Fitting a minibinder to the strands of a putative esterase

The surface this binder covered on its target, a putative esterase, was a stretch of beta strands and their connecting loops, dotted with acidic and basic side chains. The binder was a helical protein of 94 residues. None of these designs was made or tested, and all structures and binding effects are computed.

Target sequence: MSLWRTVPDIEQINARQKNTIGEVLDIRFEGFDDESLTASMVVDHRTHQPYGLLHGGASVVLAETVGSVASYLCIDPSKFYCVGLEINANHLRGVRSGRVTAVARAIHIGRTTHVWDIRLTSDEGKASCVSRLTMAVVPLGENPPAR

Starting binder: GLRFYYVDQLAKKGPGGVTVESAASFMRQLTAEVIFEPERLKAFKAQIKTVSKEAQKTVIKAVKIYLKNAKNISKELRKALKKLLKDLKKILKQ

Modelled complex:
């Protein structure tokens, strides 16, 4: 049974990255399965910290991006929206080049809260970051927030 | 079982339609999700057994293109991908 209320449309999801931090950091949604959503991000000067390793904060941007889109795909968007509540990350390995690939898998999909496990892997095949994201699921109001 | 929808997306291209970029995209997903997780690798191979011969050839082409053009992959990953390629070729032959 699929996790997704809305079947992921990778082309549409990527089109929505235009004019966002996702475009700036070259975040690309790659694909999905019944339980997970996958995106990657470039490792170069756009995402480096001063010593030429992937910036931990850039990894967190990727994790939050993939988890947020995954949450949206699990709700009825005519009734609800999602906002990030908390994210944490443990940075396990430096990465100097190539791409990092994030896979988001659900820990909990509740009525008001989603919790995601998000794991980043380098092109070498090694774990670079483990992240957990909590999303709040909020009913749409009469005056939706400016975002 | 578990269905890998990016296999279906790649298969639409046919073997002649696989590019360096589409191979890399496909292989990033395999590397992140599958190649080092035995249960997922088993499920992946099981799915490949059920798709058309043309789709099997397309996946094989993607692995070949990736191995030819890959930079910065570990020796462990390269070895695992070469073994996968052998297994996929066996599946194609039945």
């Amino acid at each position: 049974m699929s996790l997704w209320r809305t079947v992921p449309d990778i082309e549409q999801i990527n089109a929505r990255q235009k004019n966002t931090i996702g475009e700036v950091l070259d975040i690309r949604f790659e694909g999905f399965d019944d339980e997970s959503l996958t995106a990657s991000m470039v490792v170069d000067h756009r995402t480096h910290q001063p010593y030429g390793l992937l910036h931990g904060g850039a990894s967190v941007v990727l994790a939050e991006t993939v988890g947020s889109v995954a949450s949206y795909l699990c709700i009825d968007p005519s009734k609800f929206y999602c906002v990030g509540l908390e994210i944490n990350a443990n940075h396990l390995r430096g990465v100097r080049s190539g791409r990092v690939t994030a896979v988001a898998r659900a820990i909990h999909i509740g009525r008001t809260t989603h919790v995601w496990d998000i794991r980043l892997t380098s092109d070498e095949g090694k774990a670079s970051c483990v992240s957990r994201l909590t999303m709040a699921v909020v009913p749409l109001g009469e005056n939706p927030p400016a975002r | 079982g578990l269905r890998f929808y990016y296999v279906d997306q790649l298969a639409k291209k046919g073997p002649g339609g696989v590019t360096v970029e589409s191979a890399a995209s496909f292989m990033r997903q395999l590397t992140a999700e599958v190649i080092f997780e035995p249960e997922r690798l088993k499920a992946f191979k099981a799915q490949i057994k059920t798709v058309s011969k043309e789709a099997q050839k397309t996946v094989i082409k993607a692995v070949k293109i990736y191995l030819k053009n890959a930079k910065n992959i570990s020796k462990e990953l390269r070895k695992a991908l070469k073994k996968l390629l052998k297994d996929l070729k066996k599946i194609l032959k039945q």

In the starting model, the binder's N-terminus lay along target residues 32 to 35, its second helix crossed the strands, and a later loop reached target E124. Each variant was built on and compared with the best design so far, called the reference.

The predicted binding call for L2->I was a gain. In the binder's N-terminal loop, both leucine and isoleucine rested against target D33 and E35. Isoleucine branches closer to the backbone and may have fitted more snugly, though the contacts did not show why it won. This variant became the reference.

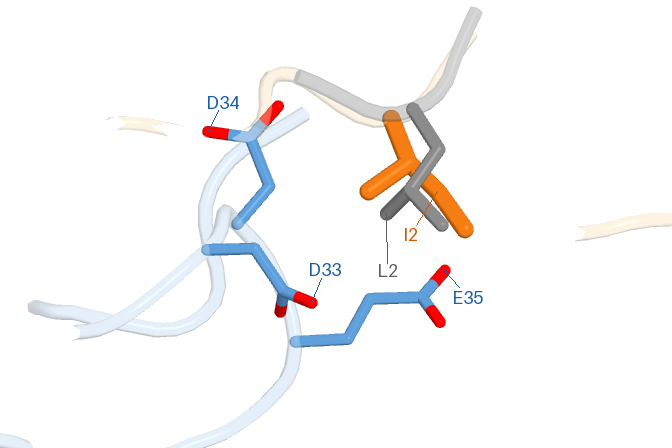
L2->I beside target D33, D34 and E35, with the old side chain in gray, the new one in orange and target residues in blue. In every panel, a dashed line is a polar contact in that particular model; the description keeps to bonds found in a majority of the models.

Taken together, I2->V, I73->R and E76->D appeared binding-neutral in the model. Valine kept isoleucine's contacts. Binder R73 formed salt bridges with target D123 and E124, while the shorter D76 in helix 5 lost the bridge to target K126. Gains and losses may have cancelled, and the reference stayed.

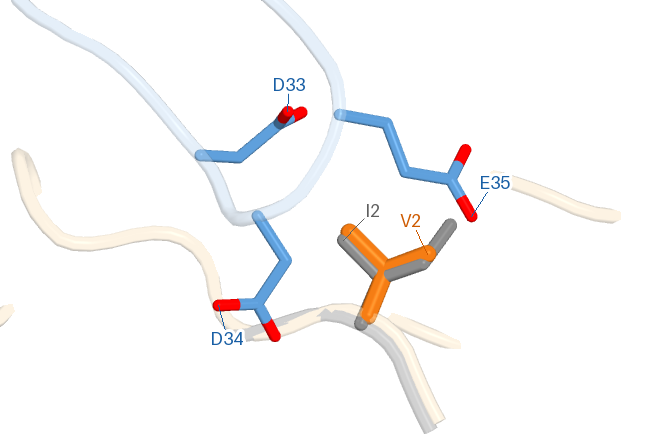
I2->V with target D33, D34 and E35.

With Q29->H, E33->H and I73->K applied, predicted binding fell sharply. In helix 2, binder Q29 had hydrogen-bonded to the backbone of target E30 and G31, but histidine bonded to target D33 and T38 instead. Binder H33 reached target S36 and gave up the salt bridge to R105, while K73 remained peripheral. The lost bonds were plausible causes, but no single mutation could be blamed.

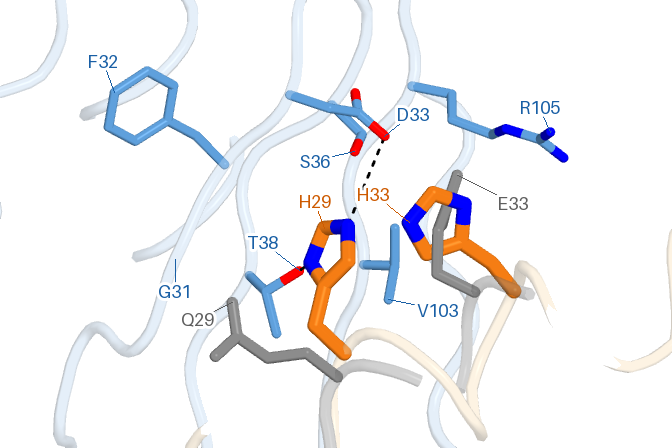
E33->H and Q29->H with target G31, F32, D33, S36, T38, V103 and R105.

The computed call for I2->Y was a large loss. Tyrosine still leaned on target E35 but no longer on D33, and binder E37 lost its salt bridge to target R105. The ring was probably too bulky for a spot that accommodated smaller aliphatic side chains.

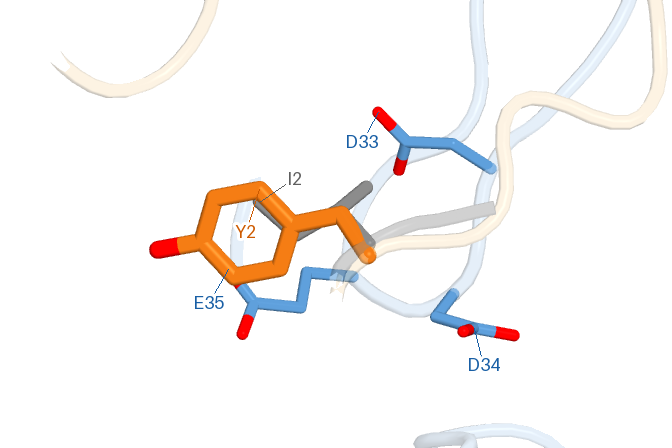
I2->Y with target D33, D34 and E35.

On its own, R28->D appeared to strongly disfavor modelled binding. The binder's arginine, in helix 2, had paired with target E30 and lain against R99 and T101, despite the positive charges nearby. The aspartate variant could not be placed reliably on the target. A short acid would probably both miss that packing and repel E30.

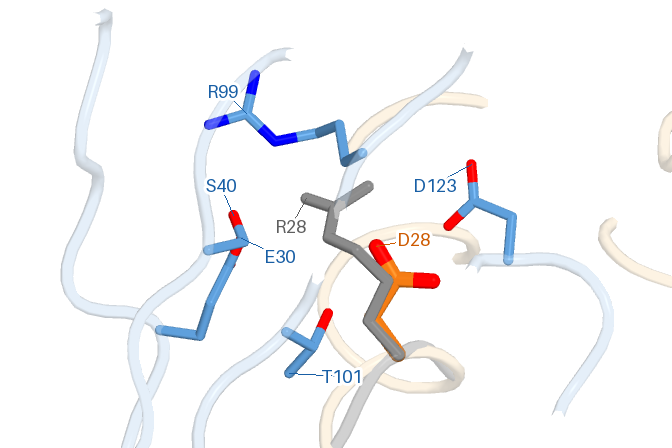
R28->D laid onto the reference pose, with target E30, S40, R99, T101 and D123.

When R40->A was applied, predicted binding went down. From helix 3, binder R40 had formed salt bridges with target D33 and E35 and rested against R105. Alanine held no lasting contact, and binder E37 also lost its bridge to R105. The arginine seemed to support a wider network of charges.

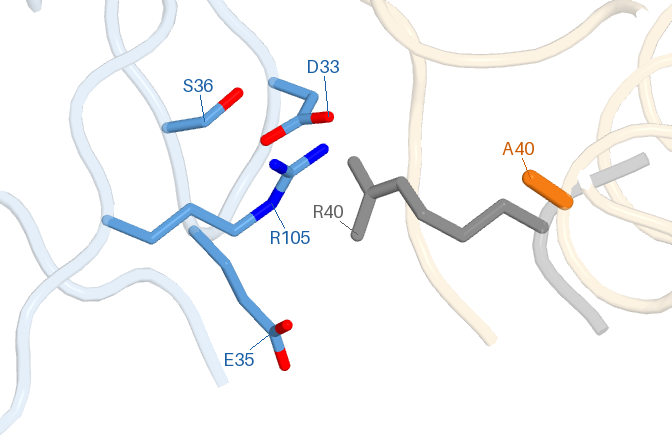
R40->A with target D33, E35, S36 and R105.

The predicted call for R3->K was essentially no change, so it was not kept. This residue in the binder's N-terminal loop hydrogen-bonded to target D34 through its backbone, which lysine did equally well.

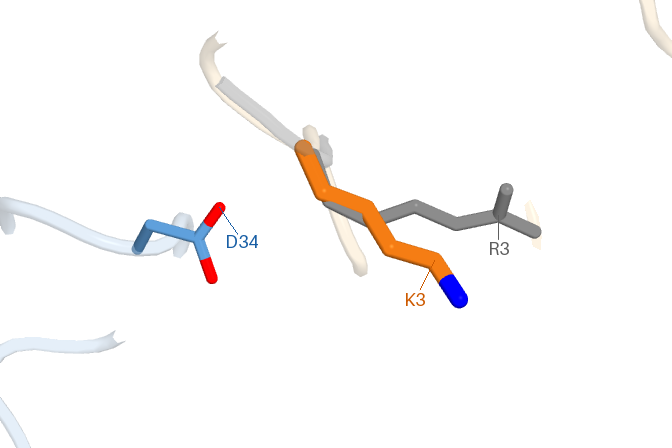
R3->K beside target D34.

Taken alone, R3->N appeared to disfavor binding in the prediction. The backbone bonds to target D34 survived, so the contacts did not explain the drop. Since lysine had been tolerated, a long, positive side chain may have helped near this acidic loop.

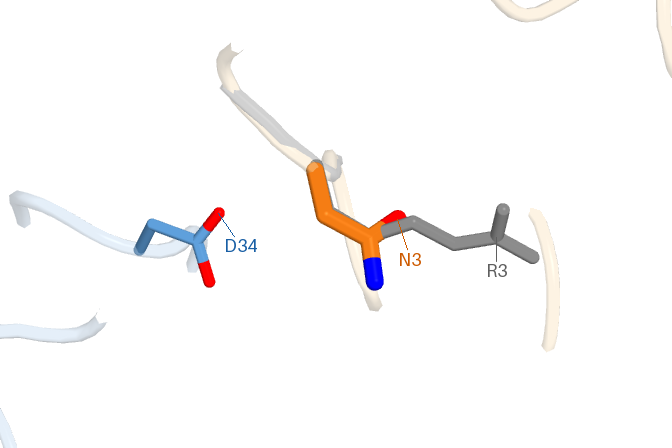
R3->N beside target D34.

With F4->S, expected binding went down. The binder's phenylalanine had lain against target D33, whereas serine found no stable partner. Binder I2 lost its packing and R3 a backbone bond, while Y5 picked up target I10 and G31. The ring probably helped hold the whole N-terminal segment in position.

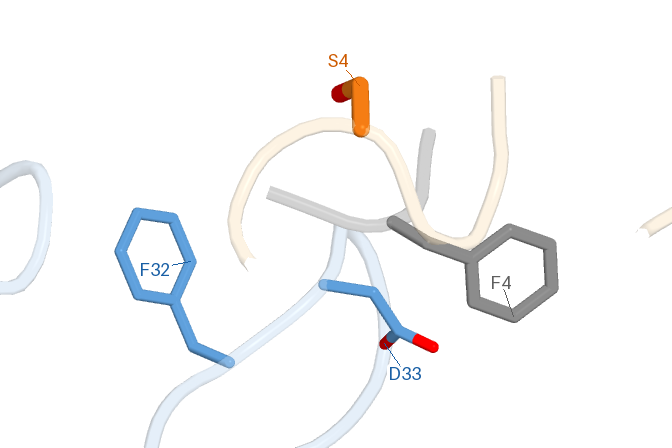
F4->S with target F32 and D33.

The computed call for E21->N, R28->Q and S74->T was a large loss, and the model gave no dependable placement for the binder. In the reference, binder E21 only grazed the target, while S74 bonded to the backbone of target E124. Removing the binder's R28 salt bridge to target E30 was a likely contributor, given the aspartate result, but it was not isolated here.

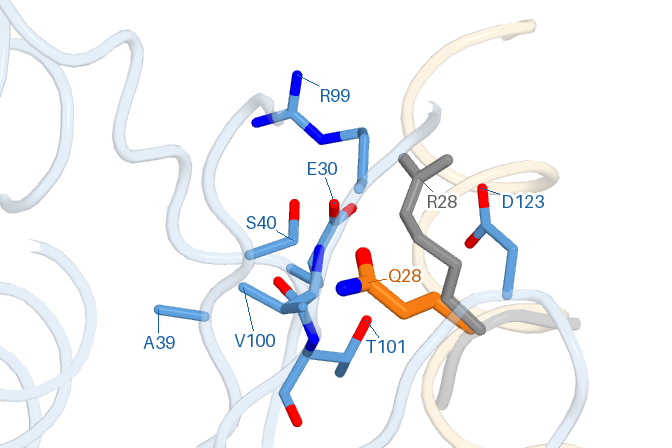
R28->Q laid onto the reference pose, with target E30, A39, S40, R99, V100, T101 and D123.

As a set, F4->A, E21->M and F36->H appeared to strongly disfavor predicted binding. The binder's position was again too uncertain to read contacts from. Binder E21 and F36 had been marginal, brushing target R28 and G125 respectively, so suspicion fell on the missing F4 ring, though the others could have mattered too.

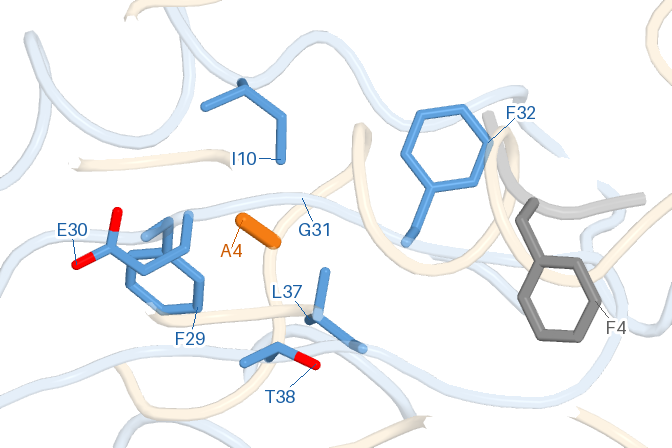
F4->A laid onto the reference pose, with target I10, F29, E30, G31, F32, L37 and T38.

When S74->G was applied, modelled binding stayed about flat. Glycine gave up the serine hydroxyl's hydrogen bond to target E124 but preserved the bond between the two backbones. The hydroxyl in this binder loop therefore looked dispensable, and the reference was unchanged.

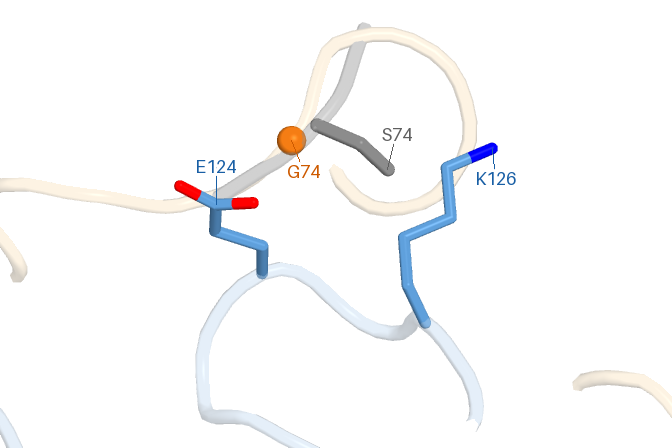
S74->G with target E124 and K126.

The predicted call for R3->K, R28->Y and I73->L was a large loss. Binder Y28 still lay against target R99 but could not form the salt bridge with E30. Binder L73 hardly reached the target, and S74 lost a backbone bond to target E124. Because R3->K alone had been neutral, the cause probably lay with the other mutations, most plausibly the loss of arginine 28.

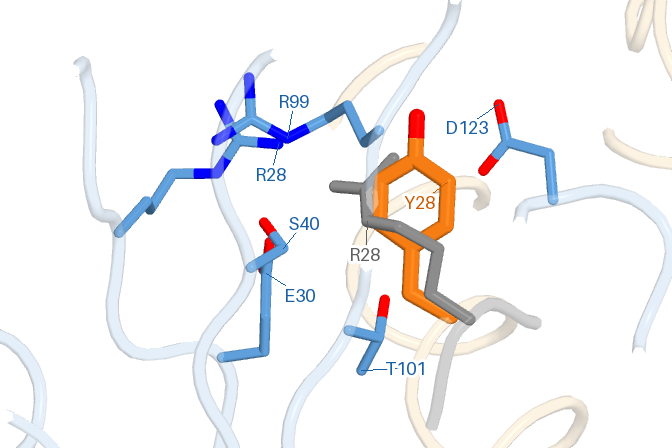
R28->Y with target R28, E30, S40, R99, T101 and D123.

By itself, Y5->F appeared to disfavor computed binding. This helix 1 residue kept its backbone bond and packing with target F32, and added packing on D33, so the contacts offered no clear explanation. The tyrosine hydroxyl may have suited the polar surroundings, and Y5 had hydrogen-bonded to target D34 in the starting model.

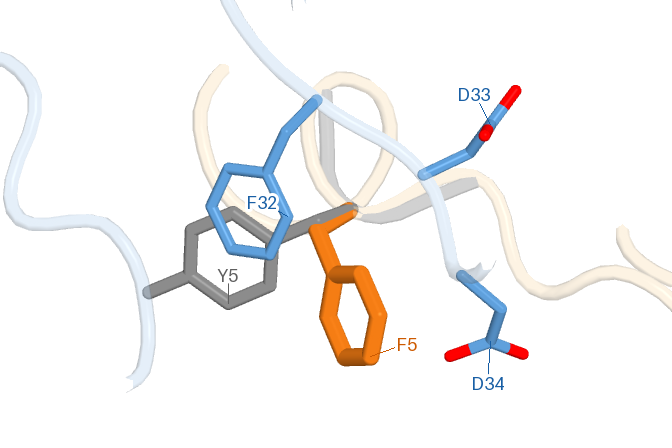
Y5->F with target F32, D33 and D34.

With F36->L, R40->Q and L77->H applied, predicted binding dropped steeply. Binder L36 settled against target G125 and H77 stayed at the margin, but neutral Q40 lost the salt bridges to target D33 and E35. Binder E37 also let go of target R105. This echoed R40->A, although the larger drop could have involved any of the mutations.

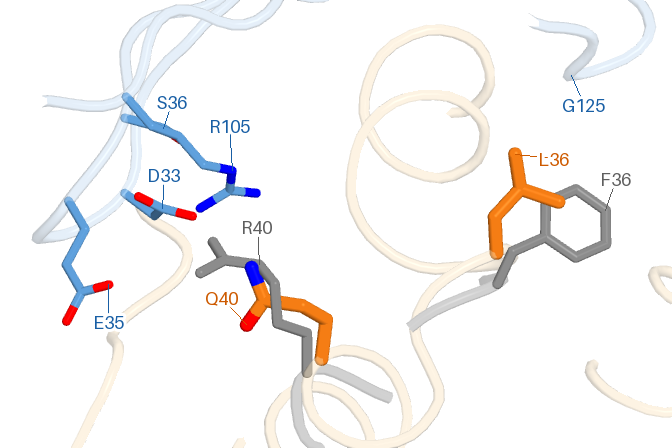
R40->Q and F36->L with target D33, E35, S36, R105 and G125.

The predicted call for Y6->F, M27->V and N72->D was a gain. In helix 1, binder Y6 had only brushed target F32, whereas F6 made a backbone hydrogen bond with it. Binder position 27 had no lasting target contact before or after, and D72 only skimmed target E124. A better-seated first helix was one possible reason, but the credit could not be divided. All three mutations entered the reference.

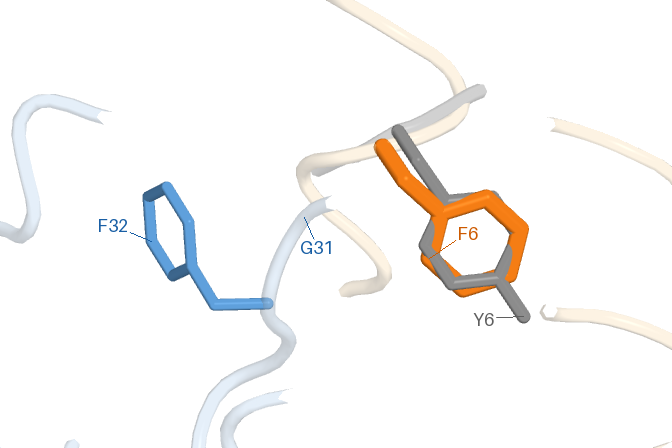
Y6->F with target G31 and F32.

Taken on its own, E33->N appeared to favor binding in the model. The binder's glutamate in helix 2 had sat close to target D33, acid against acid. Asparagine hydrogen-bonded to that aspartate, as well as to target S36 and R105, and kept the packing on V103. A neutral amide can both donate and accept hydrogen bonds, so it probably turned a repulsion into an attraction. The mutation was kept.

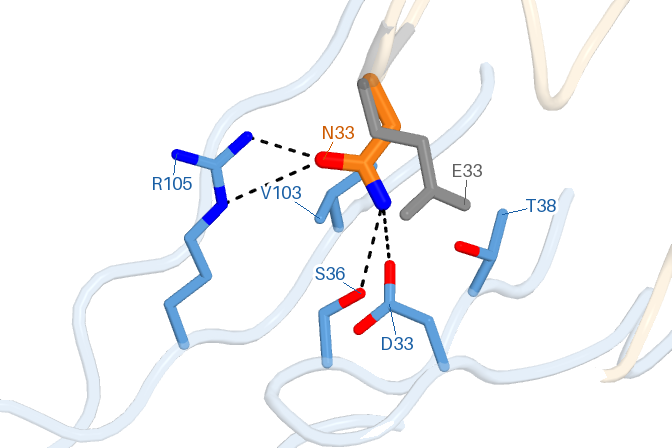
E33->N with target D33, S36, T38, V103 and R105.

The best design overall carried L2->I, Y6->F, M27->V, E33->N and N72->D. It was predicted to bind far better than the start, with a confidently modelled interface.

Final binder: GIRFYFVDQLAKKGPGGVTVESAASFVRQLTANVIFEPERLKAFKAQIKTVSKEAQKTVIKAVKIYLKNAKDISKELRKALKKLLKDLKKILKQ

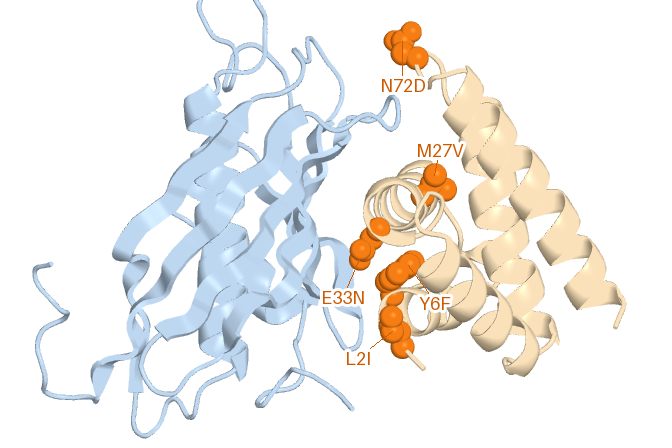
The final complex, with the target in pale blue, the binder in pale orange and side chains that differ from the start as orange spheres.

For this target, the predictions favored a binder whose N-terminus hugged target F32 to E35, with backbone bonds from positions 3, 5 and 6. They preferred a compact branched side chain at binder position 2, arginine or lysine at 3, phenylalanine at 4 and tyrosine at 5. Phenylalanine at 6 came as part of a successful group.

Across the strands, they favored binder R28 facing target E30, binder R40 facing target D33 and E35, and a neutral amide at binder 33 between target D33 and R105. Binder Q29 and E37 supplied further polar contacts, though neither was varied alone, and the side chain at 74 seemed to matter little. The changes to avoid were a bulky ring at binder position 2, asparagine at 3, a small residue at 4, removal of the hydroxyl at 5, an acid at 33, and loss of the arginine at either 28 or 40.